# Tuning a minibinder against a bacterial DUF2190 protein

The target is a bacterial DUF2190 domain-containing protein.

Target sequence: MSVSNHILTTTYTAAGTIDQYRIVKFGSSDNTVIEAIAATDRLVGVAYIPGVSGTQKVSGDRLEVVLSGVAELKAGGTITRGDLVTSDANGQAVVAAPGAGVNNQAIGKALVSALSGDVFPVLLAPQQIQGAA

Starting binder sequence: SLTVEEVLEQRHAKLQVIQAEEQRLQAEGGGELTLKNMYMLLDKVQEVNAEFMREFNAAEAREAAS

Predicted complex (target, then binder):
Amino acid sequence: MSVSNHILTTTYTAAGTIDQYRIVKFGSSDNTVIEAIAATDRLVGVAYIPGVSGTQKVSGDRLEVVLSGVAELKAGGTITRGDLVTSDANGQAVVAAPGAGVNNQAIGKALVSALSGDVFPVLLAPQQIQGAA
Amino acid sequence: SLTVEEVLEQRHAKLQVIQAEEQRLQAEGGGELTLKNMYMLLDKVQEVNAEFMREFNAAEAREAAS
Repeated sequence: MSVSNHILTTTYTAAGTIDQYRIVKFGSSDNTVIEAIAATDRLVGVAYIPGVSGTQKVSGDRLEVVLSGVAELKAGGTITRGDLVTSDANGQAVVAAPGAGVNNQAIGKALVSALSGDVFPVLLAPQQIQGAA
Repeated sequence: SLTVEEVLEQRHAKLQVIQAEEQRLQAEGGGELTLKNMYMLLDKVQEVNAEFMREFNAAEAREAAS
């Protein structure tokens, strides 16, 4: 499987504190991103912060964002392999559960099961989804 | 009908076209993307991903049924 060979990344400016493994959205200014805080945010991708554990970006830093491919995310709750996931209040992955006829946002599909706090692989496909009527 | 591998390759090709457009717009904008162009590019990515997920799920279902 070579999904990881198809990663698309783009560089943006951090408009706040962004931790490793967190989902991001666009900020309010040109070329900026910040951590996502809700399943209703338009999700862009996942922060890629290579380096030592606990490395974070702060406002004004350059940030690479993974838009496609397989990226590692931090779980904000229990995830089952195959679930579509979205952002919680801290940019962490939780199961996407849109209400009927309600638009929701998804970052991608979980490739393994995970528990809250785990770092796990997600097949990234940022998109808007709607709950079944 | 496409295989799972062909669906993945098709998505990759479409995303590469979008990345080339981003690079052109960034060069034209002095190394930056305007918010307008950021959202326009995101809309294109979301369309590719929505198509991809439908095709990926259908291909998996065909391969599981055979």

Every structure and binding outcome here is predicted by computation, and none has been measured.

## 1. p.Leu33Asp

Q: Binder Leu33, in the loop between the two helices, makes a backbone-to-backbone hydrogen bond with target Asn31. What happens when it becomes aspartate?

A: The candidate ranks higher and becomes the parent, the design that further mutations build on. Asp33 has no lasting contact with the target, but the interface adjusts. Binder Gln19 gains a hydrogen bond to the backbone of target Thr9, while binder Gln26 and Thr34 settle against target Asn31 and Asp30. Binder Glu22, Met38 and Leu42 lose their packing with target Thr10, Asp30 and Val44, respectively. Aspartate may favor a loop shape that seats the helices better.

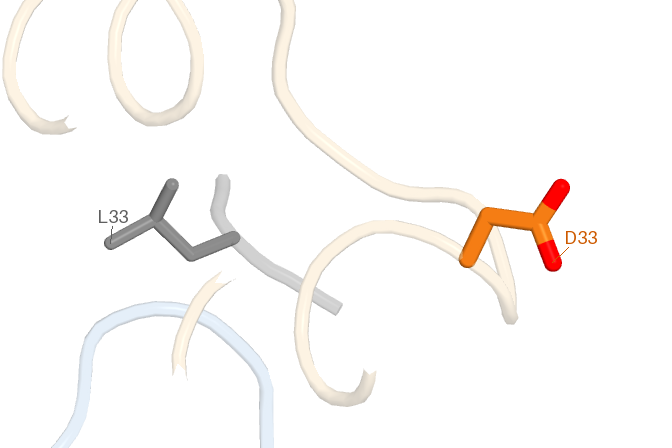
The p.Leu33Asp site with the old binder laid onto the new pose, old side chain gray and new one orange; target residues, blue in close-ups, are too distant to appear here. Throughout, dashed lines are the polar contacts of just the one model drawn; some don't hold up in repeat predictions, and the text doesn't count them.

## 2. p.Gln19His

Q: On binder helix 1, Gln19 rests against target Leu8 and hydrogen-bonds to the backbone of target Thr9. Can histidine do the same job?

A: This candidate ranks far lower, so the parent stays. The prediction cannot place the binder reliably. Histidine can form hydrogen bonds, but its rigid ring probably cannot match the reach and geometry of glutamine's amide.

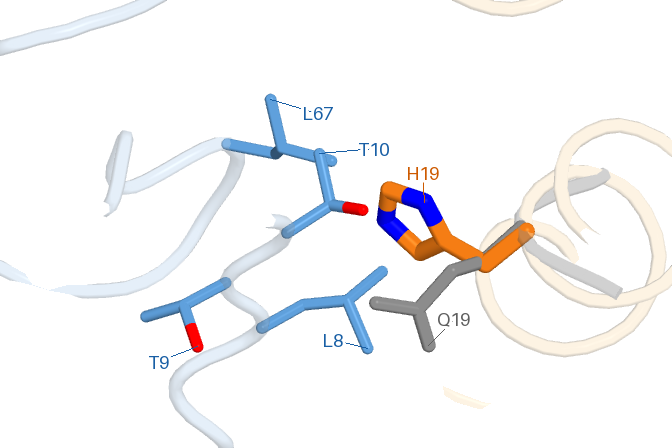
The p.Gln19His variant laid onto the parent's pose, beside target Leu8, Thr9, Thr10 and Leu67.

## 3. p.Ala50Leu

Q: Ala50, on binder helix 2, only grazes target Gln127. What does a larger leucine do there?

A: It ranks far lower and is dropped. No dependable binding arrangement emerges, so there are no new contacts to interpret. One possibility is that the helix lies too close to the target here to accommodate a branched side chain.

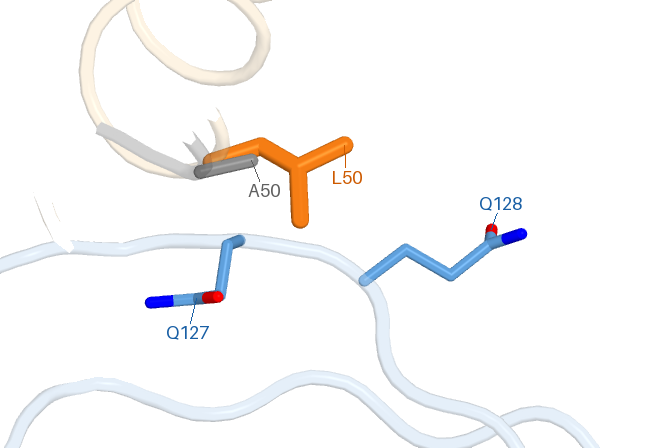
The p.Ala50Leu site with target Gln127 and Gln128.

## 4. p.Asp43Leu

Q: Binder Asp43, on helix 2, forms a salt bridge with target Arg42. How does leucine compare?

A: The ranking is far lower, and Asp43 stays. The binder's position becomes uncertain. Leucine has no negative charge to pair with arginine, which suggests that the salt bridge helps anchor this helix.

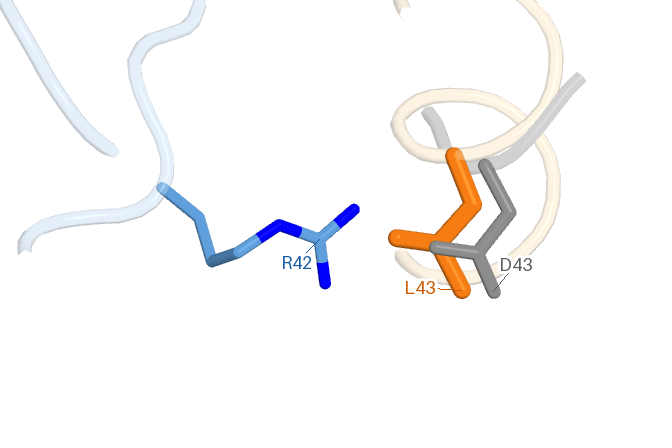
The p.Asp43Leu variant laid onto the parent's pose, next to target Arg42.

## 5. p.Glu5Ser

Q: Glu5, near the start of binder helix 1, makes no consistent contact with the target in this parent. Does a change to serine matter?

A: It does: the candidate ranks lower and is set aside. Ser5 does not engage the target either, so contacts do not explain the result. Glutamate favors helices more than serine does, and its charge suits a helix's N-terminal end, so the cost may lie within the binder.

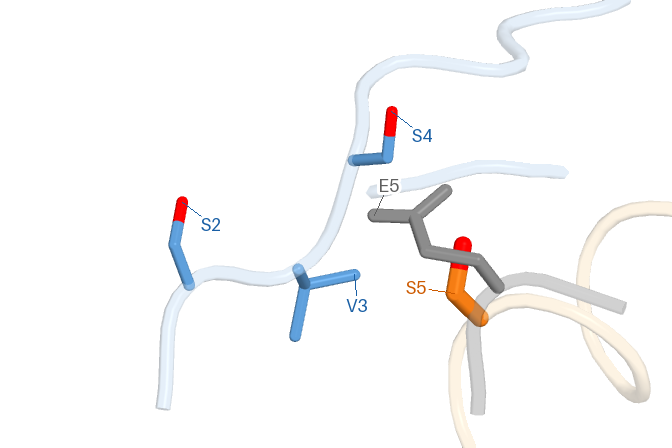
The p.Glu5Ser site with target Ser2, Val3 and Ser4.

## 6. p.Arg11Gln

Q: Binder Arg11, on helix 1, lies against target Ser68 and hydrogen-bonds to the backbone of target Leu124. What follows from a shorter, neutral glutamine?

A: The design ranks higher and is the new parent. Gln11 only brushes target Ser68, Leu124 and Ala125, but target His6 gains a hydrogen bond from binder Glu5, packing from binder Glu9 and a bond to its backbone from binder His12. Meanwhile, binder Leu35 loses its backbone bond to target Asp30, and binder Met38 leaves target Tyr12. Removing the long arginine may let helix 1 settle around target His6.

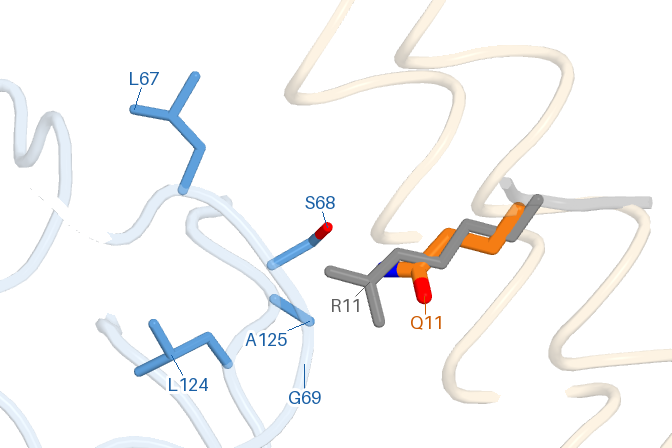
The p.Arg11Gln site with target Leu67, Ser68, Gly69, Leu124 and Ala125.

## 7. p.Val45Arg

Q: Val45, on binder helix 2, makes only glancing contact with target Pro126. How does a long, positively charged arginine fare?

A: It ranks higher, and the mutation is carried forward. Arg45 just reaches target Tyr12, Phe26, Val44 and Leu67. Binder Leu35 recovers its backbone bond to target Asp30, and binder Met38 gains packing with target Tyr12 and Asn31, although binder Gln46 loses its hydrogen bond to target Arg42. With the arginine's own contacts so light, the benefit plausibly comes from better seating at the start of helix 2.

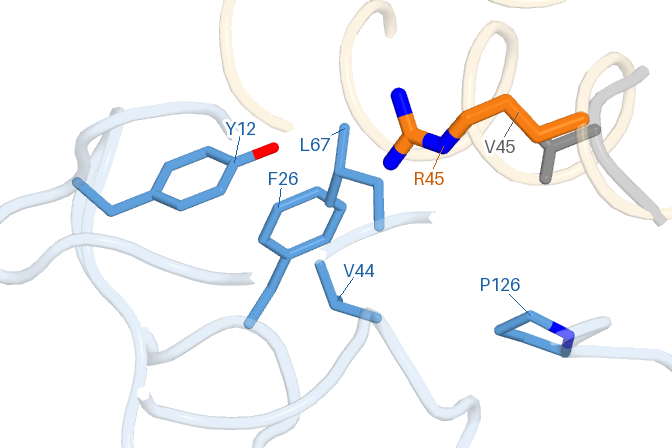
The p.Val45Arg site with target Tyr12, Phe26, Val44, Leu67 and Pro126.

## 8. p.Glu22Gln

Q: Binder Glu22, on helix 1, both leans on target Tyr12 and hydrogen-bonds to it. What if glutamine removes the charge?

A: The ranking is essentially unchanged, and the parent keeps Glu22. Gln22 hydrogen-bonds to target Thr10 instead. One polar contact seems to substitute for another, so the charge itself appears dispensable.

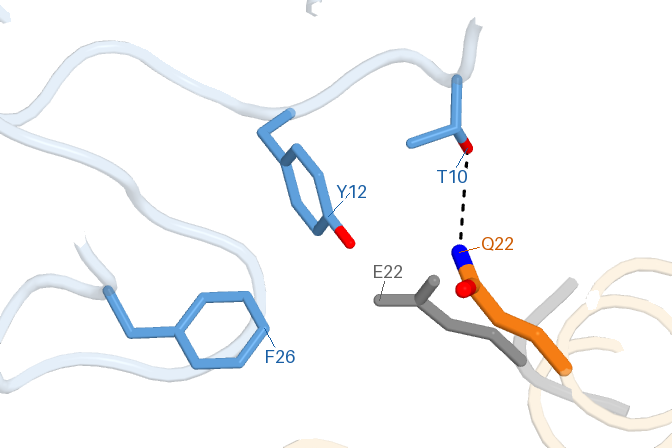
The p.Glu22Gln site with target Thr10, Tyr12 and Phe26.

## 9. p.Gln26His

Q: Late in binder helix 1, Gln26 sits against target Asn31. What does histidine bring?

A: The candidate ranks far lower and is not kept. His26 touches target Tyr12 and Asn31 and hydrogen-bonds to the latter, and binder Gln16 gains packing with target Leu8. However, binder His12 loses its bond to the backbone of target His6. The ring may gain local contacts at the expense of the fit further along the helix, though the contacts alone hardly explain so large a drop.

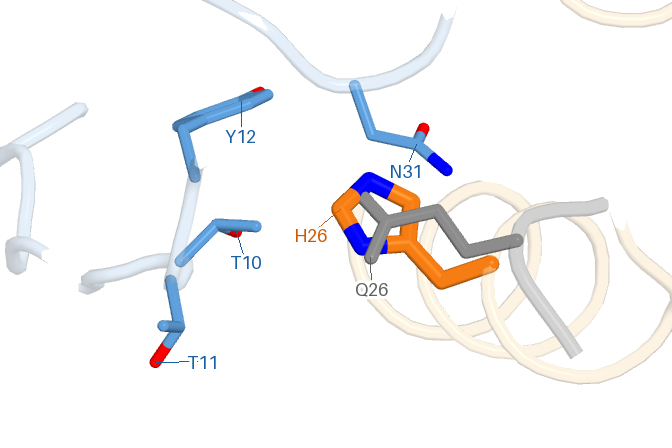
The p.Gln26His site with target Thr10, Thr11, Tyr12 and Asn31.

## 10. p.Asn49Leu

Q: Asn49, on binder helix 2, nestles against target Ala125 and Pro126 and hydrogen-bonds to the proline's backbone. Can the similarly sized leucine replace it?

A: With leucine the design ranks far lower, so Asn49 remains. The model finds no trustworthy placement for the binder. Leucine cannot donate a side-chain hydrogen bond and would probably leave the target's backbone carbonyl covered but without a partner.

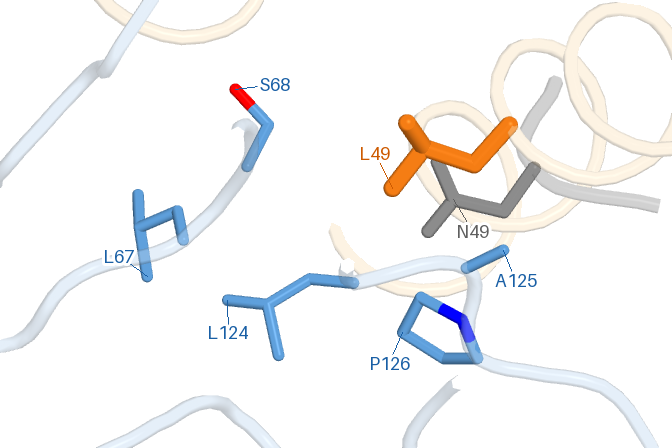
The p.Asn49Leu site with target Leu67, Ser68, Leu124, Ala125 and Pro126.

## 11. p.Thr34Asn

Q: Thr34 opens binder helix 2 and touches target Asp30. What changes with asparagine?

A: The candidate ranks about level with the parent, which is retained. Asn34 still meets target Asp30, while binder Leu35 loses its backbone bond to that residue and binder Met38 parts from target Asn31. Threonine and asparagine both cap helix starts well, which may explain the tolerance.

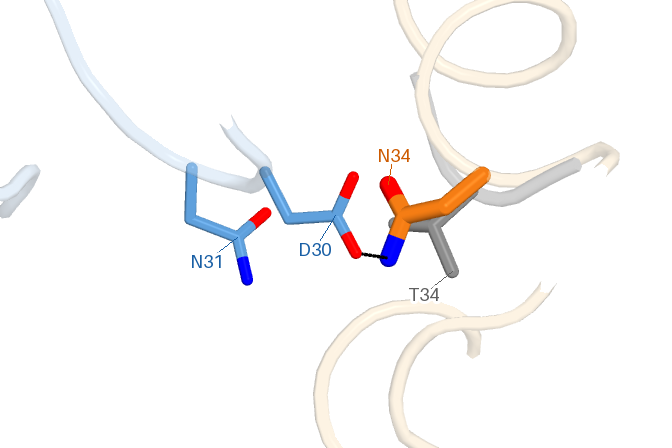
The p.Thr34Asn site with target Asp30 and Asn31.

## 12. p.Glu5Asn

Q: In the current parent, Glu5 on helix 1 hydrogen-bonds to target Ser2 and His6. How does asparagine do in its place?

A: It ranks far lower and is discarded. Asn5 merely skims target Ser2, and binder Glu9 loses its packing with target His6. Like serine earlier, asparagine is shorter, uncharged and less suited to a helix, and this time the lost hydrogen bonds probably add to the cost.

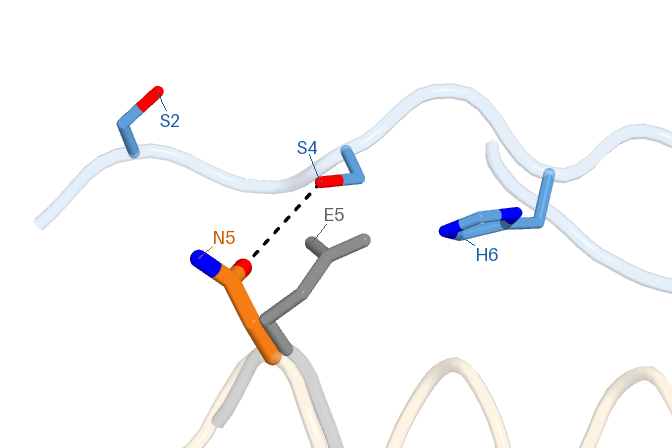
The p.Glu5Asn site with target Ser2, Ser4 and His6.

## 13. p.Leu8Glu

Q: The binder's Leu8, on helix 1, presses against target Val3 and His6. What is the effect of glutamate here?

A: A far lower ranking leaves the parent in place. The modelled complex is too uncertain to read. Glutamate likely fails to replace leucine's nonpolar packing, and shielding a charge from water beside a valine is generally costly.

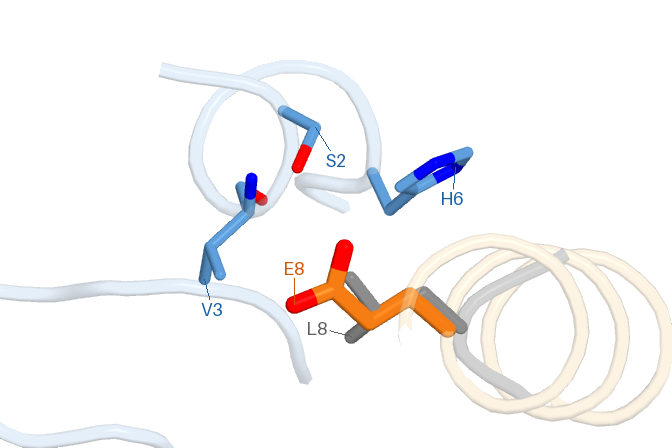
The p.Leu8Glu variant laid onto the parent's pose, with target Ser2, Val3 and His6.

## 14. p.Glu9Leu

Q: Binder Glu9, on helix 1, lies alongside target His6. Does leucine suit that spot?

A: No, the candidate ranks far lower, and Glu9 stays. Leu9 keeps no regular contact with the target, and distant binder Met38 loses its packing with target Tyr12 and Asn31. Glutamate may be a better partner for the polar histidine, helping to hold the whole binder in position.

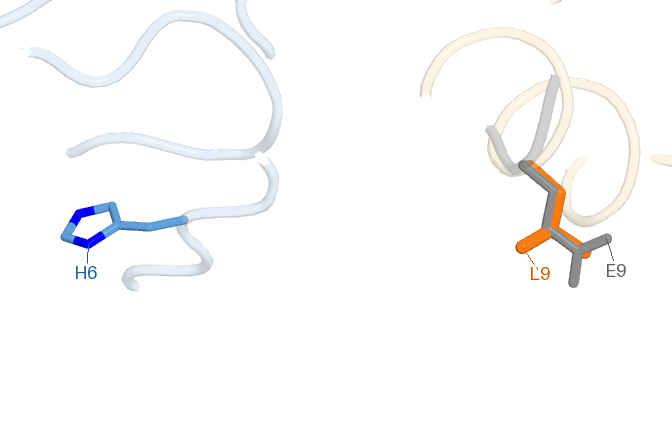
The p.Glu9Leu site with target His6.

## 15. p.Gln16Gly

Q: Midway along binder helix 1, Gln16 has only a faint contact with target Leu8. What if glycine removes the side chain?

A: The design ranks lower and is not adopted. Gly16 remains in marginal contact with target Leu8, so the interface offers no explanation. Glycine's flexibility probably makes the helix less stable.

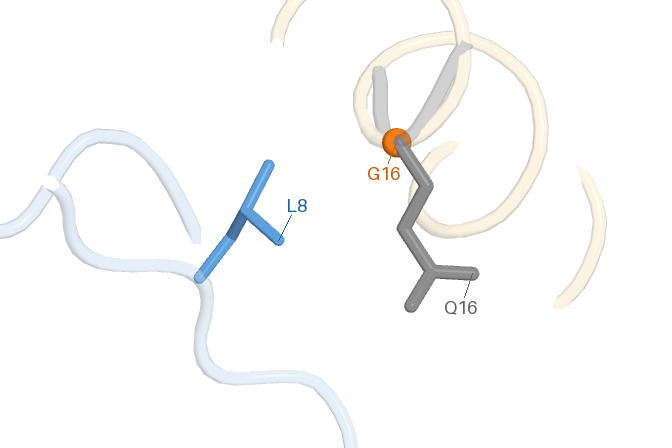
The p.Gln16Gly site with target Leu8.

## 16. p.Gln19Met

Q: Binder Gln19, on helix 1, now hydrogen-bonds to target Thr10 as well as the backbone of target Thr9, and still rests on target Leu8. Can flexible methionine stand in?

A: Methionine ranks far lower, so glutamine is retained. The binder shifts on the target, Met19 finds no stable partner, and binder Leu42 loses its packing with target Arg42. Together with the histidine result, this suggests that the site needs both glutamine's reach and its hydrogen-bonding amide.

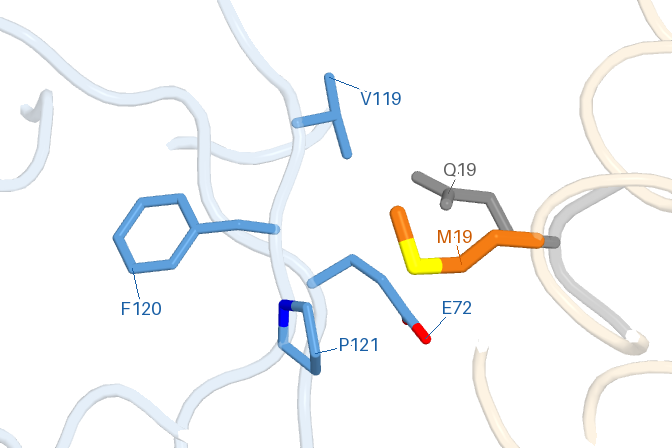
The p.Gln19Met site with the old binder laid onto the new pose, near target Glu72, Val119, Phe120 and Pro121.

## 17. p.Met53Tyr

Q: Met53, on binder helix 2, lies against target Lys109. How does an aromatic tyrosine compare?

A: This candidate ranks far lower, and the parent stands. The prediction settles on no reliable complex. Methionine can bend along the nonpolar stem of a lysine, whereas tyrosine's broad, rigid ring may not fit.

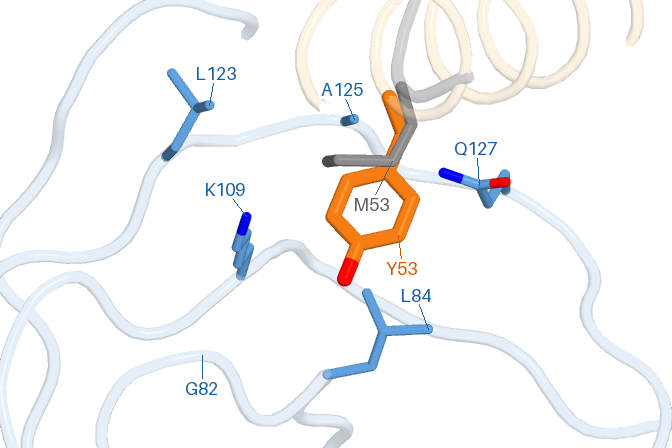
The p.Met53Tyr variant laid onto the parent's pose, with target residues including Leu84, Lys109, Leu123 and Ala125.

## 18. p.Met38Gly

Q: Binder Met38, on helix 2, fits against target Tyr12, Phe26 and Asn31. What happens with glycine?

A: The result ranks far lower, so Met38 is kept. Where the binder sits is no longer clear. Glycine presumably leaves the target's aromatic patch uncovered and loosens the helix as well.

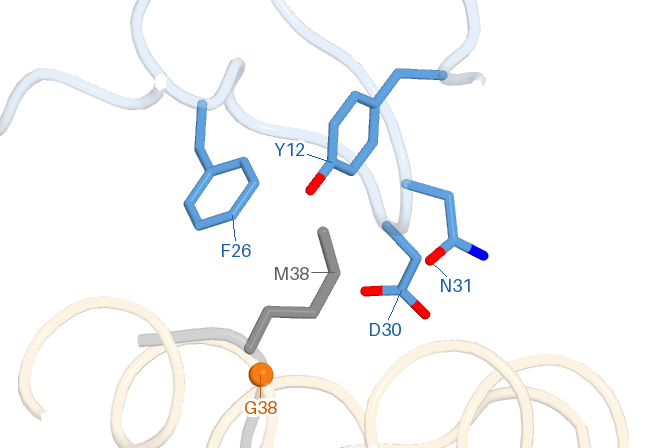
The p.Met38Gly variant laid onto the parent's pose, with target Tyr12, Phe26, Asp30 and Asn31.

## 19. p.Phe52Leu

Q: Phe52, on binder helix 2, covers target Leu123 and Ala125. Does the smaller leucine serve as well?

A: It ranks lower, and the parent keeps Phe52. Leu52 makes only light contact with the same residues. It is still hydrophobic, but apparently lacks the reach and surface of the ring.

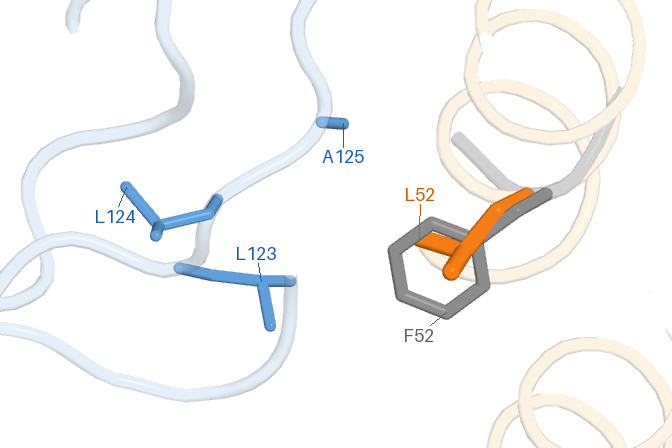
The p.Phe52Leu site with target Leu123, Leu124 and Ala125.

## What this target wants from a binder

The best design is candidate 7, carrying p.Arg11Gln + p.Leu33Asp + p.Val45Arg. It ranks far higher than the starting binder, and its interface is predicted with confidence.

Final binder sequence: SLTVEEVLEQQHAKLQVIQAEEQRLQAEGGGEDTLKNMYMLLDKRQEVNAEFMREFNAAEAREAAS

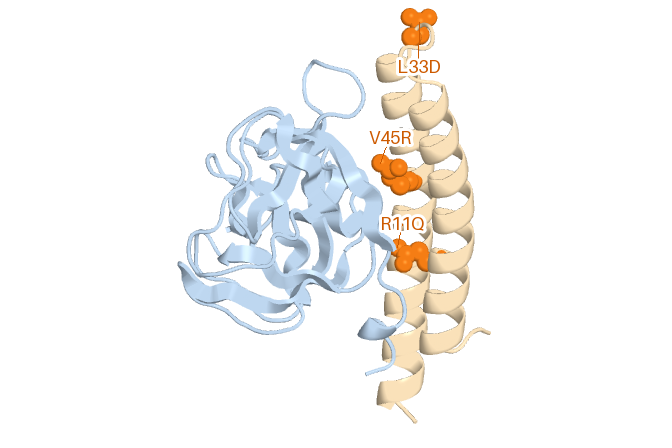
The whole final complex, with the target pale blue, the binder pale orange and the side chains that differ from the start as orange spheres.

On helix 1, the predictions favor binder Glu5, Leu8, Glu9 and His12 gathered around target His6, with the leucine also covering target Val3. Binder position 19 does best with glutamine, which hydrogen-bonds to the target strand at Thr9 and Thr10. Binder position 22 accepts either glutamate or glutamine.

On helix 2, they favor substantial hydrophobic side chains: binder Met38 on target Tyr12 and Phe26, binder Phe52 on target Leu123 and Ala125, and flexible binder Met53 on target Lys109. Between these lie polar anchors, with binder Asp43 pairing with target Arg42 and binder Asn49 bonding to the backbone of target Pro126. Binder Tyr39 and Leu42 also meet target Phe26, and binder Glu60 forms a salt bridge with target Lys109, though no candidate tests them. Threonine or asparagine can start the helix at position 34.

The predictions also favor binder Gln11, Asp33 and Arg45, which touch the target little or not at all and seem to help other residues engage. They disfavor hydrophobic replacements for the polar anchors, a negative charge at binder position 8, bulkier residues at 26, 50 and 53, short neutral residues at 5, and glycine within the helices.